Nanobody swaps against a predicted bacterial transcriptional regulator

Target sequence: MAASYKKLFKLLIDREMKSKELAAKAGISPATLAKMKKDGATVSSDVLVKICTALGCTMDDIVEIVPSENGSRI

Starting nanobody (VHH), numbered sequentially and not by an antibody scheme: QLQLVESGGGLVQAGGSLRLSCTASGRTGVMGWFRQGPGKEREFVASIFRLHGRTYYADSVKGRFTISRDNAKNTLYLQMNSLKSEDTAVYYCAKISPDAPLYSEYSVEYVSVWGKGTRVTVSS

Backbone model:
Amino acid sequence: MAASYKKLFKLLIDREMKSKELAAKAGISPATLAKMKKDGATVSSDVLVKICTALGCTMDDIVEIVPSENGSRI
Amino acid sequence: QLQLVESGGGLVQAGGSLRLSCTASGRTGVMGWFRQGPGKEREFVASIFRLHGRTYYADSVKGRFTISRDNAKNTLYLQMNSLKSEDTAVYYCAKISPDAPLYSEYSVEYVSVWGKGTRVTVSS
């Protein structure tokens, strides 16, 4: 099982917001957002709070727990 | 310019079902359905985030209406079940402004593009 932030990036697309714009609004580094695009990224709770505050949303809107998927599909 | 075209409206008996469609000519994001009954103001019915998938419903339609979309066809749907005479209205497809709040039922002030509307009449 891994944390996935794919919901966050879908939300940004639906809101027509760039990742760099979110980083500036939330007061976090663009590098932090970039690493969140890959499932299993380690992100502090402080960063998640800043993102949710900037977007006016909750953790459930930006993160979900997913199965660890790989190329083992047969 | 983004264009929204609704279809599927008509006359239906109370207790019946109807499915509305809305085809978009271009990029969307947060989409919704609104309606305007005779002598009433236009009111929110339901919304959906195109990619995120989150939905919202007005209390008056919860459990009876279902919003959905087919992103490959750039089409928004409203399945209306257990129809009541109070559901008689012109139904509008709408694009919600990206500046709108995430957690609200949207007022008309947050709509950036309106469709032409499709008329639904529910007879007793």
């Amino acid at each position: 099982m891994a944390a996935s932030y794919k919901k966050l990036f879908k939300l940004l697309i639906d809101r027509e917001m760039k990742s760099k714009e979110l980083a500036a609004k939330a007061g976090i580094s663009p590098a932090t957002l970039a690493k969140m695009k890959k499932d299993g990224a380690t992100v502090s709770s402080d960063v998640l709070v800043k993102i949710c505050t900037a977007l006016g949303c909750t953790m459930d809107d930006i993160v979900e727990i997913v199965p660890s998927e790989n190329g083992s599909r047969i | 310019q983004l264009q929204l075209v609704e279809s599927g409206g008509g006359l239906v008996q109370a207790g019946g079902s109807l499915r509305l469609s809305c085809t978009a000519s271009g990029r969307t994001g947060v989409m919704g359905w609104f309606r305007q009954g005779p002598g009433k103001e236009r009111e929110f019915v339901a919304s959906i985030f195109r990619l995120h998938g989150r939905t919202y419903y007005a209390d008056s339609v919860k459990g009876r209406f279902t919003i959905s979309r087919d992103n490959a066809k750039n089409t928004l749907y409203l399945q209306m079940n257990s129809l009541k005479s109070e559901d008689t209205a012109v139904y509008y497809c709408a694009k919600i402004s990206p500046d709108a709040p995430l957690y609200s039922e949207y007022s008309v002030e947050y709509v950036s593009v309106w469709g032409k509307g499709t008329r639904v009449t529910v007879s007793s």

All structures and binding outcomes here are computed by a model, and none has been measured in an experiment.

Q: The binder's Y103 rests against target G56, C57 and D61 and hydrogen bonds to T58 and D61. What does Y103D do?

A: It is predicted to destabilize the complex, so the starting design remains the incumbent, the best so far. D103 has no lasting contact with the target. Its negative charge may be unwelcome near target D61.

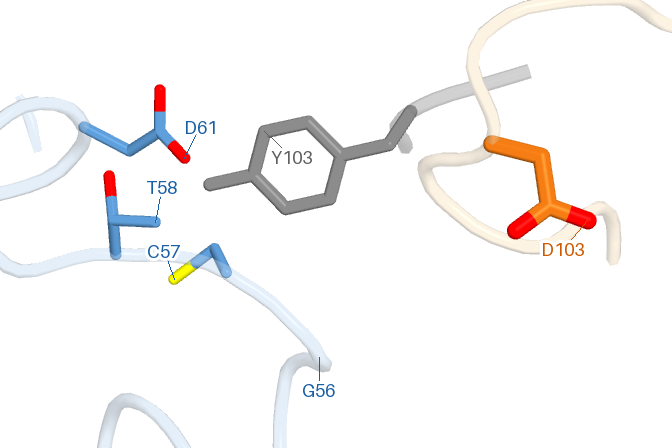
Y103D with target G56, C57, T58 and D61, showing the old side chain in gray, the new in orange and target residues in blue. In every panel, a dashed line is a polar contact in that particular model; the description keeps to bonds found in a majority of the models.

Q: Binder F49 lies against target L11, D14 and R15. How does F49P fare?

A: The predicted loss is large. The model can no longer place the binder reliably. Proline removes the aromatic surface and may also distort the backbone leading to binder residues 51 and 52.

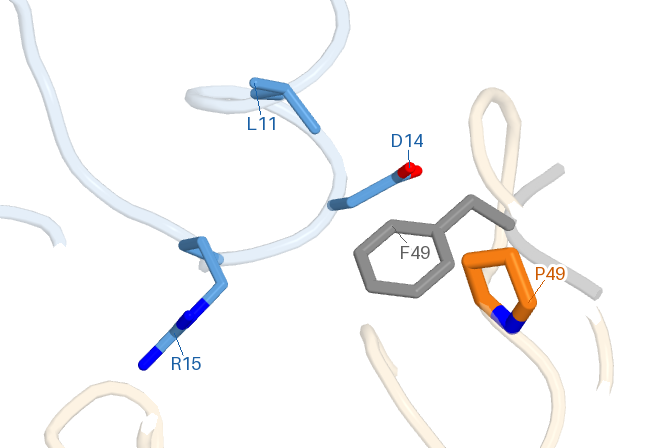
F49P with target L11, D14 and R15.

Q: Binder A100 hydrogen bonds through its backbone to target R15. What follows from A100E?

A: This variant is far less likely to bind, by the model. No convincing bound arrangement emerges. An acid near an arginine might seem favorable, and the original contact does not explain the result.

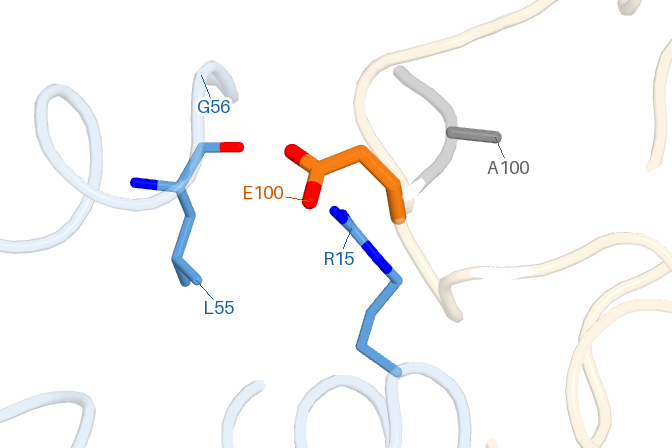
A100E laid onto the earlier design's pose, with target R15, L55 and G56.

Q: What about Y103N, replacing the binder tyrosine that meets target G56, C57, T58 and D61?

A: The predicted effect is about neutral, and the incumbent stays. Like aspartate, asparagine keeps no steady hold on the target. Since the two are similar in size, the aspartate penalty probably comes from its charge more than from losing the tyrosine.

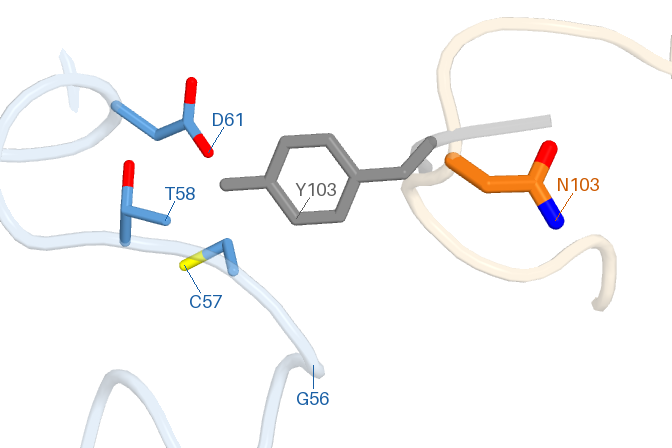
Y103N with target G56, C57, T58 and D61.

Q: Binder R54 forms a salt bridge with target D61. What happens with R54N?

A: The variant is expected to be a weaker binder. N54 makes no persistent contact, and binder L102 loses touch with target L55. A shorter, neutral side chain cannot form the salt bridge, which plausibly matters in this design.

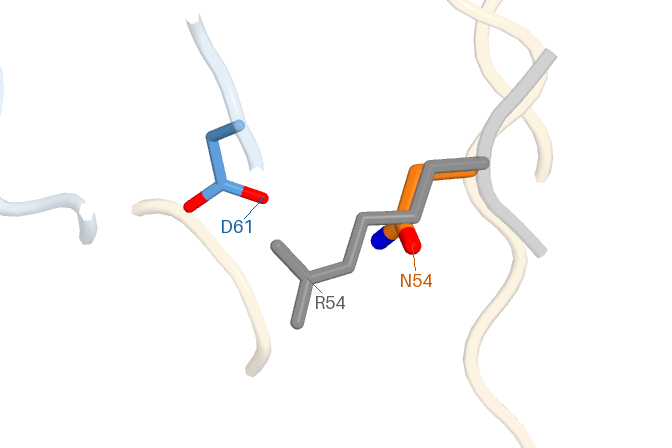
R54N with target D61.

Q: Binder P98 sits against target R15 and E16, and its backbone hydrogen bonds to R15. Where does P98D lead?

A: To a predicted loss. D98 still touches E16, bringing like charges together, but the R15 contacts disappear, as does the salt bridge from binder K95 to E16. Repulsion probably unsettles this part of the interface.

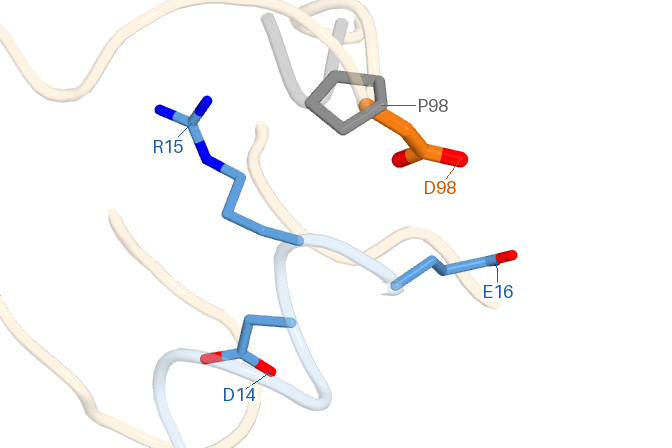
P98D with target D14, R15 and E16.

Q: How does A100D play out, at the binder alanine whose backbone bonds to target R15?

A: It is predicted to destabilize the complex greatly. As with glutamate, the model finds no dependable way to seat the binder. Acids of both lengths fare alike, suggesting that negative charge is poorly tolerated here.

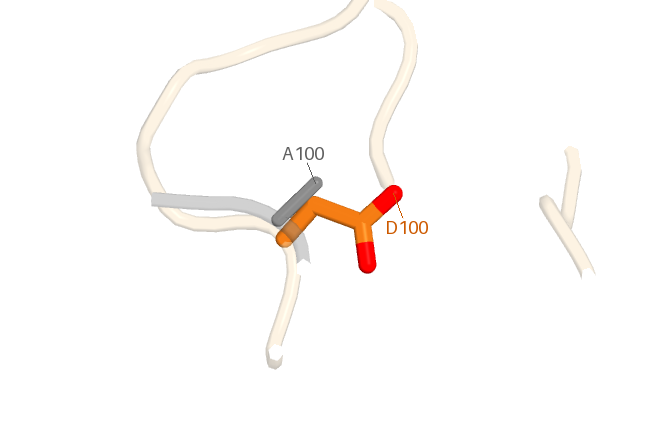
A100D laid onto the earlier design's pose, with no target residue close enough to draw.

Q: Binder L102 nestles among target L11, R15, L55 and C57. What is the effect of L102Y?

A: The predicted effect is negative. Y102 has no settled contact, and binder Y103 lets go of target D61. Elsewhere, binder R50 gains a backbone hydrogen bond to target D14, and binder R54 leans on D61. The ring may be too bulky for this largely nonpolar spot.

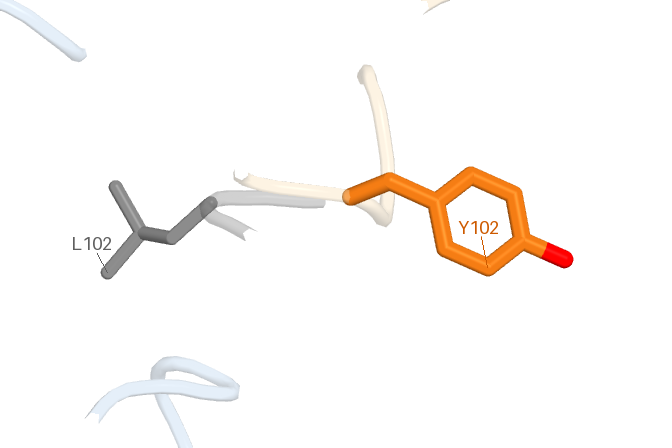
L102Y with the old binder laid onto the new pose and no target residue close enough to draw.

Q: The next step is A100Y, again where the binder's backbone bonds to target R15. How does it compare?

A: It is less likely to bind than the incumbent, by the model. The backbone bond survives, but binder L102 comes away from target L11, R15 and L55. The larger side chain may shift the loop, though it costs less than either acid.

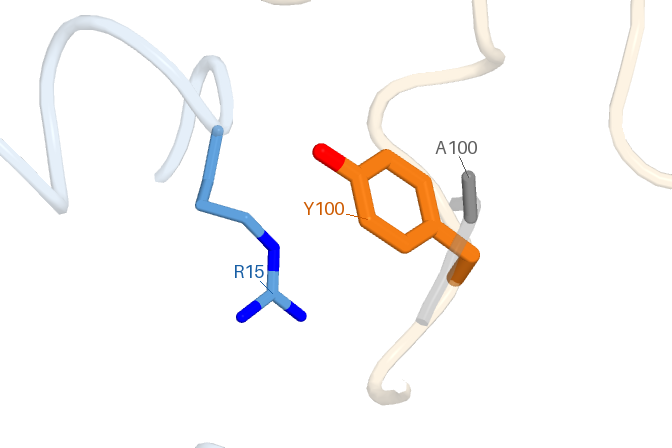
A100Y with target R15.

Q: Binder L51 lies along target K10, I13 and D14, with a backbone hydrogen bond to D14. What does L51E bring?

A: A large predicted loss. E51 keeps all of those contacts, so they alone do not explain it. One possibility is that placing an acid beside target D14 outweighs any attraction to K10.

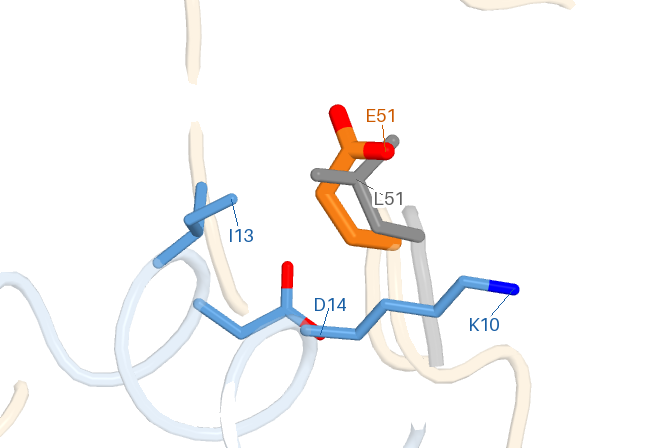
L51E with target K10, I13 and D14.

Q: And L51W, at that same binder leucine against target K10, I13 and D14?

A: Predicted binding is essentially unchanged, and the swap is not kept. W51 preserves the packing and backbone bond. Binder R50 adds a backbone hydrogen bond to D14, while binder L102 leaves target L55. The site appears to have room for bulk without rewarding it.

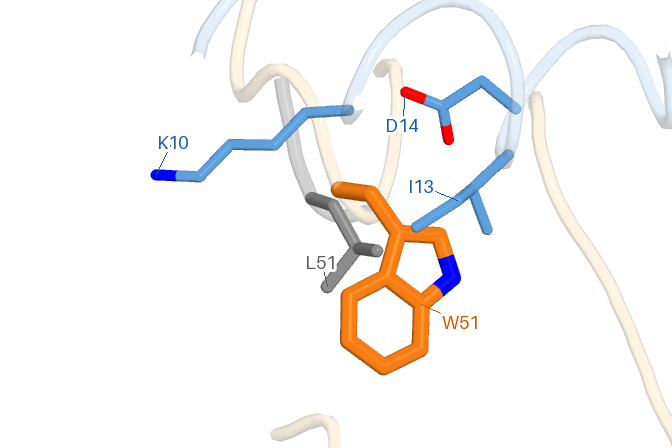
L51W with target K10, I13 and D14.

Q: Binder H52 touches target K7 and L11, and hydrogen bonds through its backbone to D14 and also to the backbone of D61. What comes of H52R?

A: The variant is expected to be a much weaker binder. Its placement on the target becomes uncertain. Arginine may be too long to reproduce histidine's bonding geometry, and it would bring positive charge near target K7.

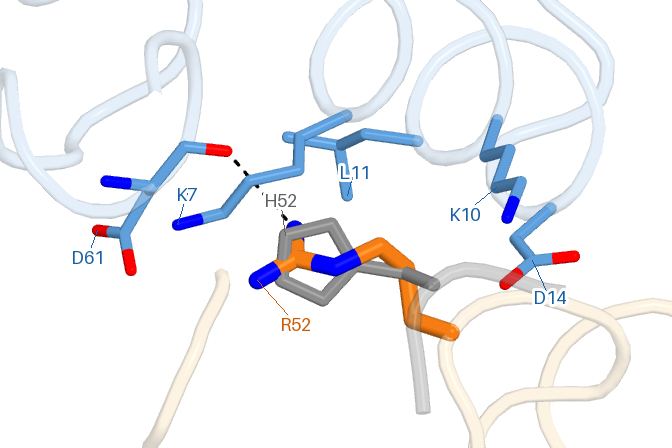
H52R with target K7, K10, L11, D14 and D61.

Q: Binder V30 only grazes target D14. What does V30I do?

A: It is predicted to stabilize the complex and becomes the incumbent. I30 still just brushes D14. Binder R54 gains a salt bridge to target D60, while binder L102 loses target R15 and L55, and binder Y103 loses its packing against target C57. The extra methyl group may adjust how the loops sit, but the contacts give no clear explanation.

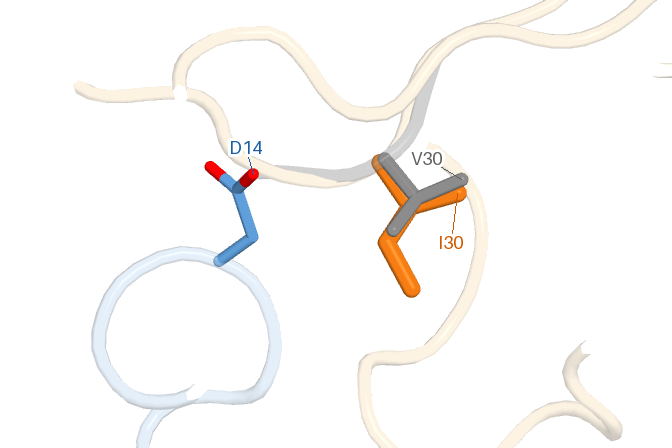
V30I with target D14.

Q: With I30 in place, binder H52 touches target K7, K10, L11 and D61 and retains its hydrogen bonds to D14 and D61. How does H52N fare?

A: The predicted effect is strongly negative. The model again settles on no trustworthy complex. With both a longer and a smaller polar replacement faring badly, the shape of the histidine ring probably matters along with its hydrogen bonding.

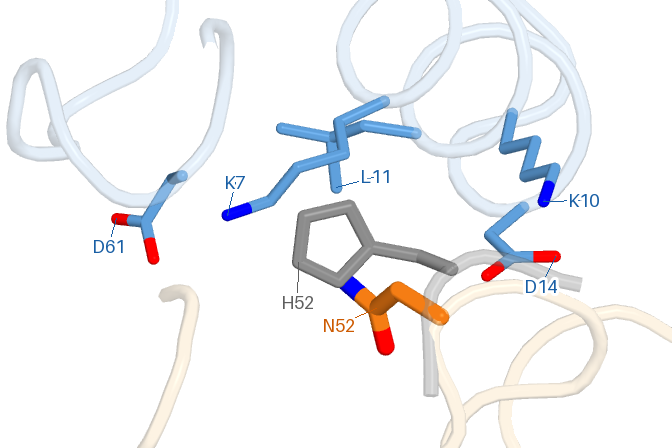
H52N with target K7, K10, L11, D14 and D61.

Q: Binder L51 still lies against target K10, I13 and D14, its backbone bonded to D14. What happens with L51H?

A: This step is a predicted gain, making V30I+L51H the incumbent. H51 keeps leucine's contacts and adds a hydrogen bond to D14, against which binder I30 now rests. Binder H52 loses target K10, and binder R54 loses its salt bridges to target D60 and D61. The new bond is a likely source of the gain: histidine can donate to aspartate, whereas glutamate would repel it and tryptophan makes no such bond here.

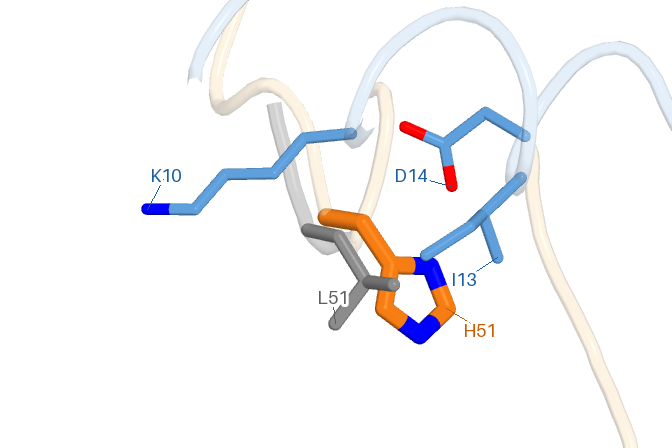
L51H with target K10, I13 and D14.

Q: In this incumbent, binder L102 contacts target L11 and C57. What follows from L102K?

A: The variant is less likely to bind, by the model, so leucine stays. K102 touches only target G56, and binder Y103 loses target D61, although binder R54 regains its salt bridge there. As with tyrosine, the likely cost is giving up a compact hydrophobic fit that also helps position the neighboring residue.

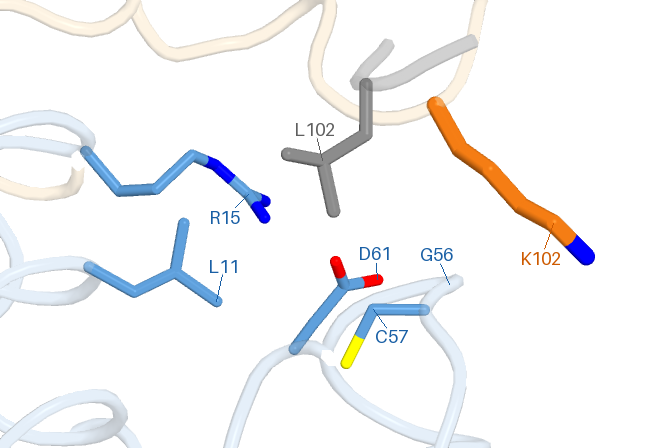
L102K with target L11, R15, G56, C57 and D61.

The best design overall carries V30I+L51H and is expected to be a stronger binder than the start, with a confidently modelled interface. Its sequence is: QLQLVESGGGLVQAGGSLRLSCTASGRTGIMGWFRQGPGKEREFVASIFRHHGRTYYADSVKGRFTISRDNAKNTLYLQMNSLKSEDTAVYYCAKISPDAPLYSEYSVEYVSVWGKGTRVTVSS

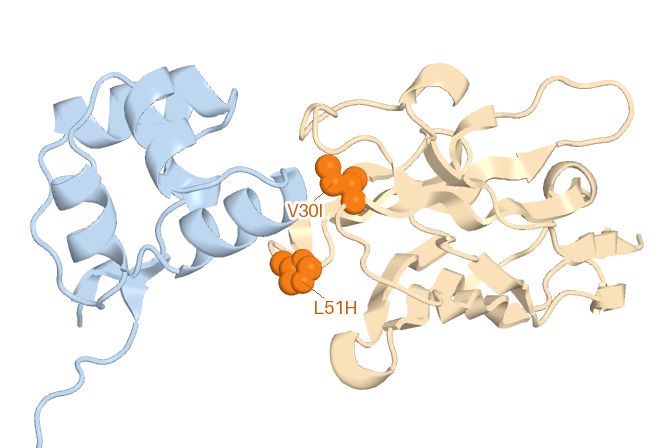
The whole final complex, with the target pale blue, the binder pale orange and the side chains of V30I+L51H as orange spheres.

The predictions favor a binder that grips the target's helical stretch from K7 to R15, especially D14, through binder positions 49, 51 and 52. They favor keeping the aromatic F49, though only proline is compared with it, and the ring of H52. Position 51 accepts leucine or tryptophan but does best with histidine, which both packs and hydrogen bonds to D14. Nearby, isoleucine is preferred to valine at binder position 30.

A further binder loop meets target L11, R15, E16 and C57. Here the predictions favor P98, a small A100 and a hydrophobic L102, with K95 paired to target E16. The binder's contacts around target D61 look more negotiable: Y103 can give way to asparagine in the starting design, and although R54 is preferred to asparagine there, its salt bridge is absent from the best design.

Above all, the predictions argue against acids at binder positions 51, 98, 100 and 103, on a site that already presents the target's D14, E16 and D61. They also disfavor proline at 49, arginine or asparagine at 52, tyrosine at 100 or 102, and lysine at 102.